Engineer: The target is glycine cleavage system protein H from an unclassified Desulfovibrio, and the binder is a nanobody.

Target sequence: MSLIPEDLRYSKDHMWVRMKDGEAVIGVTDYAQAQMDGITYMRIPSAGSHLAVGEVCGMVESSKPTKDLICPVKGEVAEANVALDSTPELCNKDPYGKGWILRIKTVEAPKDLMDAAAYADFCKTASK

Starting nanobody: EVQLVESGGGLVQAGGSLRLSCVASGITIEGGFLAWYRQPPGNERDWVATIIDDYTSYADSVKGRFTVSRDNAKNTLYLQMNSLEPEDTATYYCWDLDNAIWGQGTLVTVSS

Predicted complex (target, then binder):
């Protein structure tokens, strides 16, 4: 089944968030990458861009229709994972590690994120 | 040298339409990752719409009323705003998320 690390937080748009020292690292969950039937292309913003919660922060192409990446935190992009330009399958193979997408400097704690147990339950009911 | 310049704002009656333009110079916006934001008076900036190449996405508050588009020959991003409401009153900004730059904004006022 889908891997859901217990030390992360999760959005209803299937993004994971790792918080540390006023920064958030985000990416797609193992559940999300599996539902996309493998990721083949990603478009993400450059460092220096500001993002709001709920804003489109990228797009993903796979064998399925193009899907929005929905930003789960508010802040400024400190770093974008440039490896995904040539190797987007890192999101499939290692979604919580090398498949990270953006590191974002945040000024406020994100709200309305789920813990792993709540996200697991969410995925059971939102299997679409 | 690299600039985004918004225009087309103004005063419009509720129910009316406006088209905003964002002209880029120093960069080519073809295939680009751009967005429109707005800042209502006294409030934070809100996301309005995004275009990535030909893929578009909209905030719920503007779906069906606003359309983002791009004219590559004119190096210009557009926001067509229909059925305007007083709550659409804001300064509208265009952002280029590939280059992390934004414009100076154009004011839209919708009177009731």
């Amino acid at each position: 089944m889908s891997l859901i690390p217990e030390d992360l937080r999760y959005s209803k748009d299937h993004m994971w968030v790792r918080m540390k020292d006023g920064e958030a690292v985000i990416g797609v969950t193992d559940y999300a990458q599996a539902q996309m039937d493998g990721i083949t292309y990603m478009r993400i913003p450059s460092a220096g861009s500001h993002l709001a919660v709920g804003e489109v922060c990228g797009m993903v192409e796979s064998s399925k229709p193009t899907k929005d990446l929905i930003c789960p935190v508010k802040g400024e992009v400190a770093e974008a994972n440039v490896a995904l330009d040539s190797t987007p399958e890192l999101c499939n193979k290692d979604p919580y590690g090398k498949g990270w997408i953006l590191r974002i400097k945040t000024v406020e704690a994100p709200k309305d994120l789920m813990d792993a147990a709540a996200y697991a339950d969410f995925c059971k009911t939102a299997s679409k | 040298e690299v600039q985004l310049v918004e225009s087309g704002g103004g005063l419009v009656q509720a129910g009316g339409s406006l088209r905003l333009s964002c002209v880029a110079s120093g960069i080519t916006i073809e295939g680009g990752f751009l967005a429109w934001y707005r800042q209502p008076p006294g409030n934070e900036r809100d996301w309005v719409a995004t275009i990535i190449d030909d893929y578009t996405s909209y905030a719920d508050s503007v779906k069906g009323r606003f359309t983002v588009s791009r004219d590559n020959a004119k190096n210009t991003l557009y926001l067509q705003m229909n059925s305007l409401e007083p709550e659409d009153t804001a300064t509208y900004y265009c952002w280029d998320l590939d280059n992390a730059i934004w414009g100076q904004g154009t004011l839209v006022t919708v009177s009731s």

Where is the site?

Analyst: On target strands and loops spanning Arg43 to Met59 and Thr66 to Asp68. Numbering is sequential along each chain, not an antibody scheme. All structures and binding effects here come from computation, not experiment. Each variant is compared with the reference, the best design so far.

Engineer: Suppose we change the binder's phenylalanine 33 to tyrosine and serine 57 to glutamate. Is that an upgrade?

Analyst: No, a large predicted downgrade, with no reliable pose. In CDR1, Phe33 lies against target Ile44, Pro45 and Gly58, where a hydroxyl may not fit. In CDR2, Ser57 hydrogen-bonds to target Asp68, which could repel glutamate.

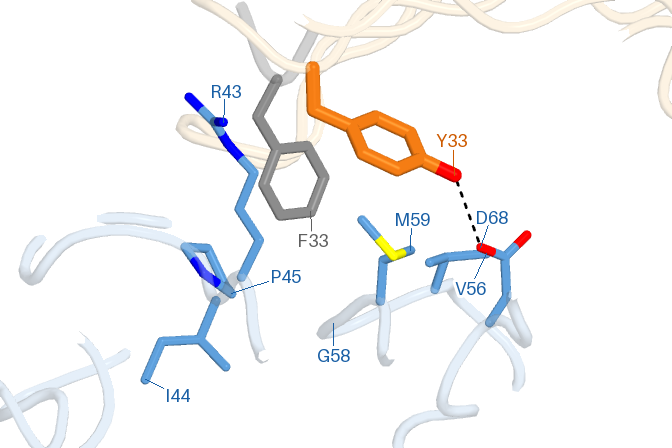
Phenylalanine 33 to tyrosine near target Pro45 and Gly58, with the old side chain gray, the new orange and target residues blue. The close-ups each come from a single predicted structure, whose polar contacts are dashed; the text counts only contacts that most of the models share.

Engineer: Are aspartate 98 to glutamate and alanine 100 to valine, in CDR3, worth keeping?

Analyst: Yes, predicted binding improves greatly, making this the reference. Glu98 preserves the salt bridge to target Arg43 and the backbone hydrogen bond to Ser46. Val100 touches target Ser46 as well as Gly48. Extra reach and bulk may both help.

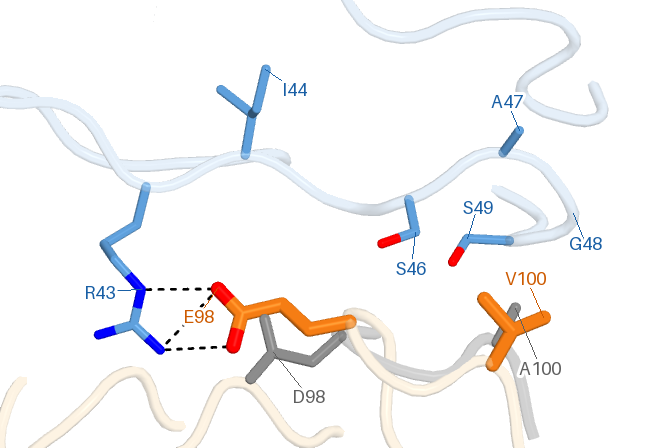
Aspartate 98 to glutamate and alanine 100 to valine near target Arg43, Ser46 and Gly48.

Engineer: Does tyrosine 55 to phenylalanine, in CDR2, enhance binding?

Analyst: Yes, predicted binding is enhanced, and the change is carried forward. The ring gives up its hydrogen bond to target Asp68 but adds Met59 and Lys67 to its contacts with Thr66 and Asp68. Broader packing apparently outweighs that bond.

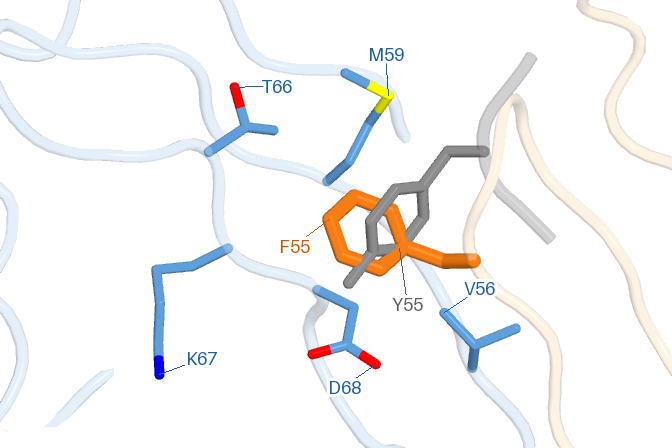
Tyrosine 55 to phenylalanine near target Met59, Thr66 and Asp68.

Engineer: Would you expect phenylalanine 55 to leucine with leucine 97 to phenylalanine to destabilise the complex?

Analyst: Yes, it is predicted to be much less stable. Leu55 retains only target Thr66, suggesting that it covers this surface poorly. In CDR3, Phe97 keeps leucine's contacts and adds target Leu51, though its own effect is unknown.

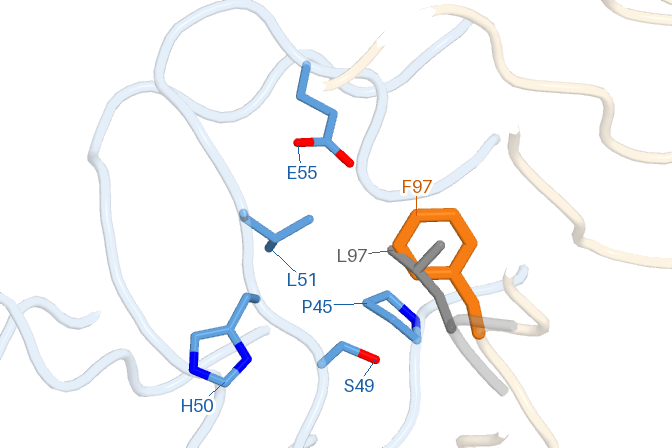
Leucine 97 to phenylalanine near target Pro45, Ser49 and Leu51.

Engineer: Would serine 57 to alanine be an upgrade?

Analyst: No, a predicted downgrade. In the reference, Ser57 touches target Glu55 and hydrogen-bonds to the backbone of Val56. Alanine merely touches Val56, and binder Thr50 also loses its bond to target Glu55. The hydroxyl seems to support this polar network.

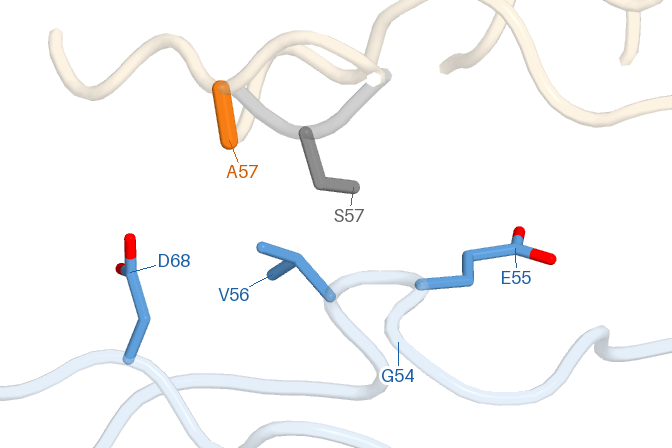
Serine 57 to alanine near target Glu55 and Val56.

Engineer: Are glycine 32 to arginine and glutamate 98 to aspartate worth adopting?

Analyst: No, predicted binding declines sharply, leaving no dependable pose. Gly32, in CDR1, grazes target Arg43, so arginine could bring crowding and repulsion. Aspartate shortens Arg43's salt-bridge partner, although it formed that bridge in the starting design.

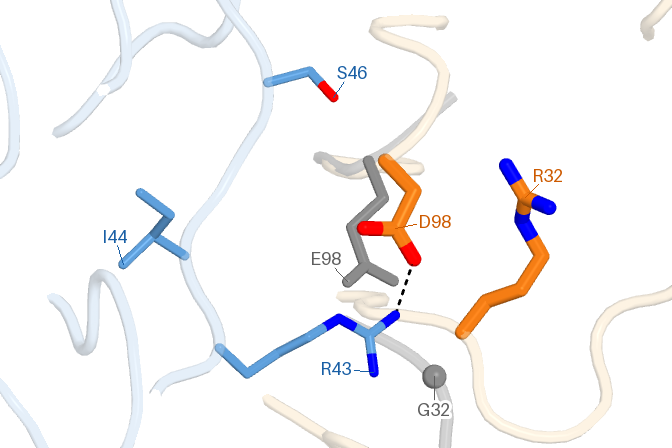
Glycine 32 to arginine and glutamate 98 to aspartate near target Arg43 and Ser46.

Engineer: Is binding enhanced by threonine 50 to leucine with isoleucine 52 to glycine, in CDR2?

Analyst: No, it is greatly diminished in the prediction, and the pose is uncertain. Leucine cannot supply Thr50's hydrogen bond to target Glu55. Glycine removes the side chain covering target Arg43, Val56, Gly58 and Met59. Either loss could matter.

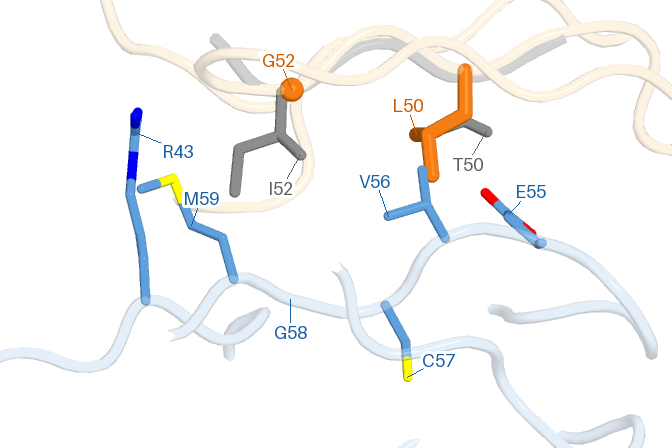
Threonine 50 to leucine and isoleucine 52 to glycine, overlaid on the earlier pose near target Glu55, Val56 and Met59.

Engineer: Would serine 57 to glutamate with leucine 97 to asparagine destabilise the complex?

Analyst: Yes, severely, by prediction, and no convincing pose emerges. Glutamate would put negative charge near target Glu55, while asparagine makes the side chain resting on target Pro45 polar.

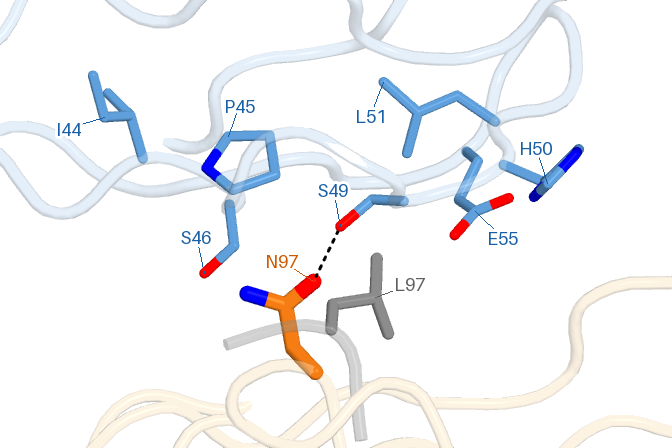
Leucine 97 to asparagine near target Pro45, Ser46 and Ser49.

Engineer: Suppose we swap phenylalanine 33 to glutamate and phenylalanine 55 to tyrosine. An upgrade?

Analyst: No, a major predicted downgrade, without a trustworthy pose. Tyr55 is compatible with earlier poses, so suspicion falls on placing a charge against target Ile44, Pro45 and Cys57, a largely nonpolar patch.

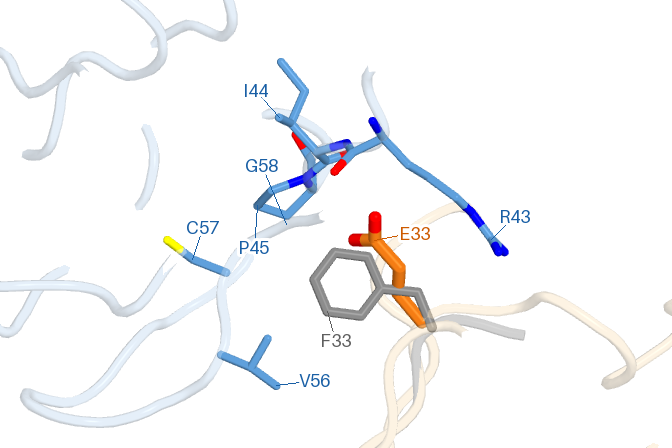
Phenylalanine 33 to glutamate, overlaid on the earlier pose near target Ile44, Pro45 and Cys57.

Engineer: Is phenylalanine 55 to tryptophan worth keeping?

Analyst: Not especially; predicted binding barely changes, so Phe55 stays. Tryptophan covers the same target residues and hydrogen-bonds to Asp68, but binder Thr50 loses its bond to target Glu55. The gains and losses may cancel.

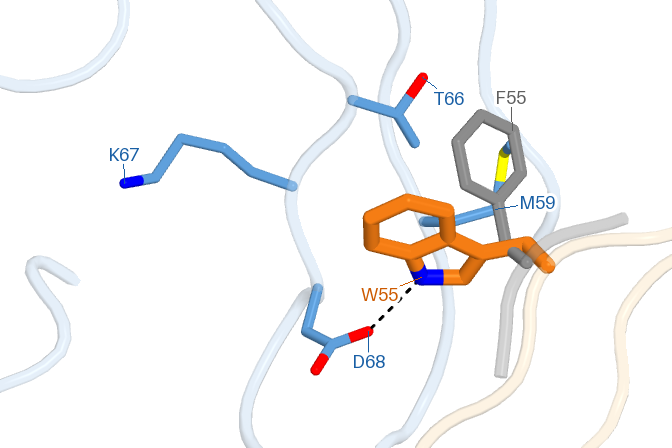
Phenylalanine 55 to tryptophan near target Met59 and Asp68, with the old binder overlaid on the new pose.

Engineer: Does glycine 32 to alanine enhance binding?

Analyst: No, predicted binding is much diminished, with no credible pose. Glycine's faint contact with target Arg43 does not explain this. Perhaps there is no spare room, or the loop needs backbone angles that glycine allows.

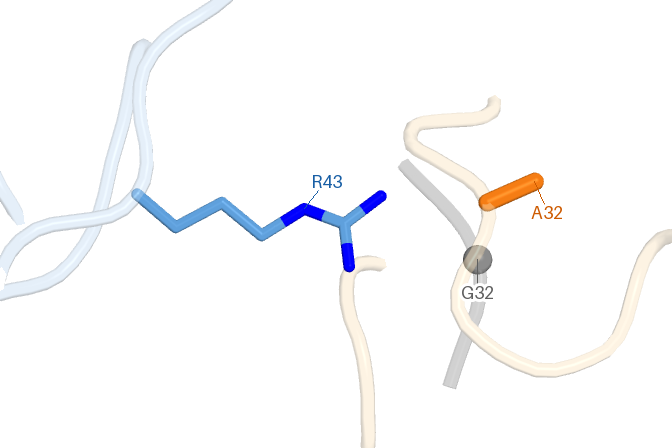
Glycine 32 to alanine beside target Arg43.

Engineer: Would glycine 31 to arginine with leucine 97 to arginine destabilise the complex?

Analyst: Yes, the predicted loss is large. In CDR1, Arg31 keeps the backbone hydrogen bond to target Arg43. Arg97 gains a salt bridge to target Glu55 and a bond to the His50 backbone. However, binder Tyr37 loses its bond to target Glu55, and binder Thr50 and Ile52 leave target Val56. The new polar contacts may come at the expense of the existing fit.

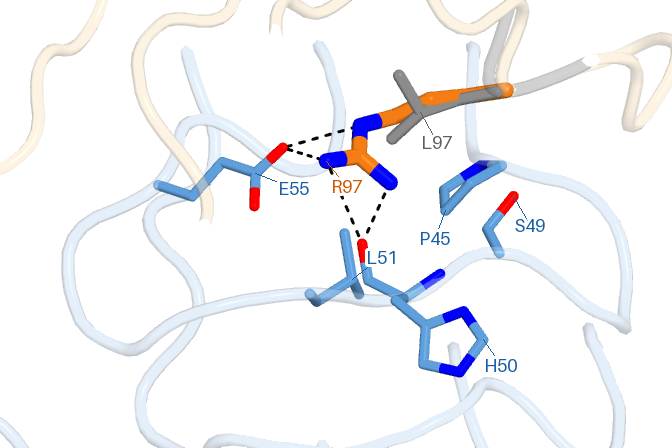
Leucine 97 to arginine near target Pro45, His50 and Glu55.

Engineer: Would glycine 32 to tyrosine be an upgrade?

Analyst: No, a steep predicted downgrade, with the pose unresolved. As with alanine, a side chain beside target Arg43 may crowd the site or distort the loop.

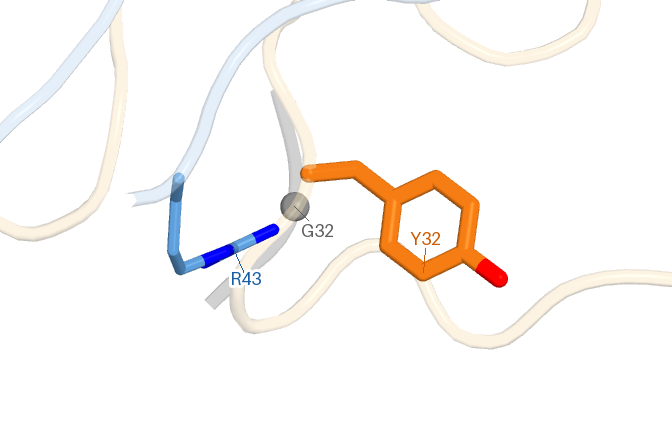
Glycine 32 to tyrosine beside target Arg43.

Engineer: Is leucine 97 to valine worth adopting?

Analyst: No, predicted binding falls heavily, and no firm pose remains. Leu97 rests on target Pro45 and Ser49 and makes backbone hydrogen bonds with Ser46 and Ser49. Valine, shorter and branched nearer the backbone, may upset that arrangement.

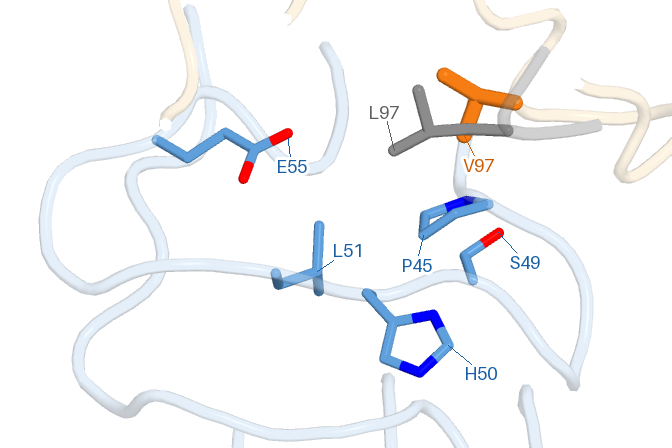
Leucine 97 to valine near target Pro45 and Ser49.

Engineer: Is binding enhanced by leucine 97 to isoleucine with valine 100 to aspartate?

Analyst: No, predicted binding is sharply diminished, and the pose is unreliable. Isoleucine shares valine's early branching, and aspartate puts charge into a nonpolar contact with target Gly48. Either could be responsible.

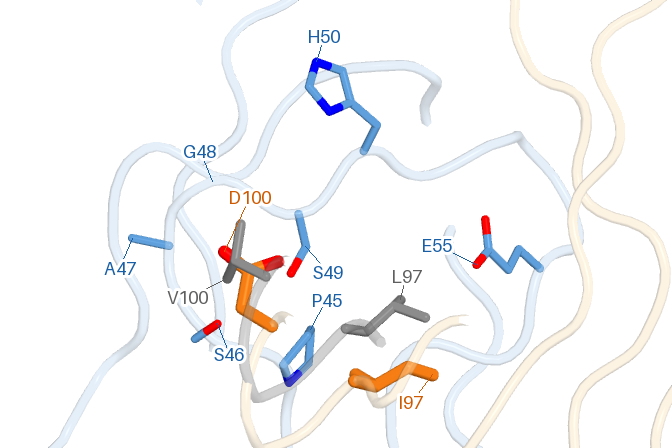
Leucine 97 to isoleucine and valine 100 to aspartate near target Pro45, Gly48 and Ser49.

Engineer: Would isoleucine 52 to leucine with aspartate 53 to glutamine, in CDR2, destabilise the complex?

Analyst: No, it is predicted to be stabilised, and this becomes the reference. Leu52 touches the same target residues as isoleucine. Gln53 keeps target Met59 but forfeits a salt bridge to Arg43, while binder Phe55 gains target Val56. Subtle repacking may help, but the contacts do not settle why.

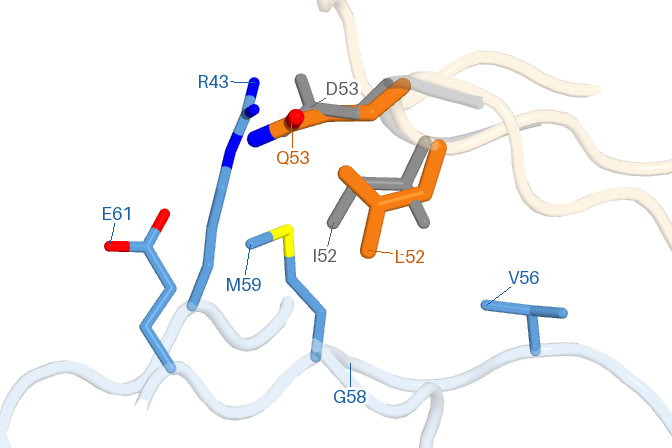
Isoleucine 52 to leucine and aspartate 53 to glutamine near target Arg43, Val56 and Met59.

Engineer: Suppose we change phenylalanine 33 to tyrosine and serine 57 to arginine. Is that an upgrade?

Analyst: No, a large predicted downgrade, lacking a secure pose. Tyrosine again adds a hydroxyl at the nonpolar patch around target Pro45, and arginine may be too bulky to replace serine against target Val56. Neither is tested alone.

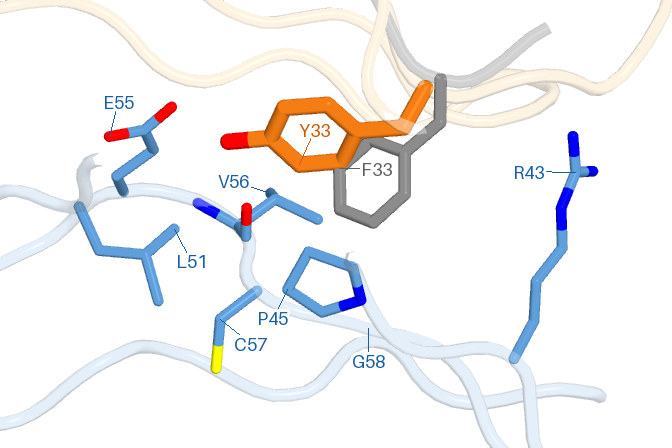
Phenylalanine 33 to tyrosine, overlaid on the earlier pose near target Pro45, Val56 and Gly58.

Engineer: Which design is best overall?

Analyst: The one carrying Leu52, Gln53, Phe55, Glu98 and Val100. It has a confidently modelled interface and far better predicted binding than the start.

Final nanobody: EVQLVESGGGLVQAGGSLRLSCVASGITIEGGFLAWYRQPPGNERDWVATILQDFTSYADSVKGRFTVSRDNAKNTLYLQMNSLEPEDTATYYCWDLENVIWGQGTLVTVSS

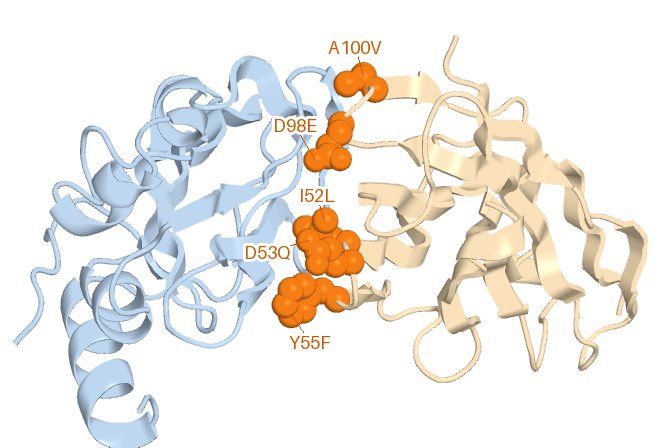
The final complex, with the target pale blue, the binder pale orange and side chains differing from the start as orange spheres.

Engineer: What does this target want from a binder?

Analyst: The predictions favor nonpolar packing supported by well-placed polar contacts. Binder Phe33 and Leu97 cover the area around target Pro45, Leu52 and an aromatic ring at 55 cover target Val56 and Met59, and Val100 meets target Gly48. Binder Glu98 pairs with target Arg43, while the small hydroxyl side chains of Thr50 and Ser57 engage target Glu55 and the Val56 backbone. Binder Tyr37 and Trp47 add framework contacts.

They disfavor replacing Gly32, removing Ser57's hydroxyl or shortening Leu97 to valine. Charge at binder positions 33, 57, 97 or 100 also looks unfavorable, though that evidence comes only from paired changes.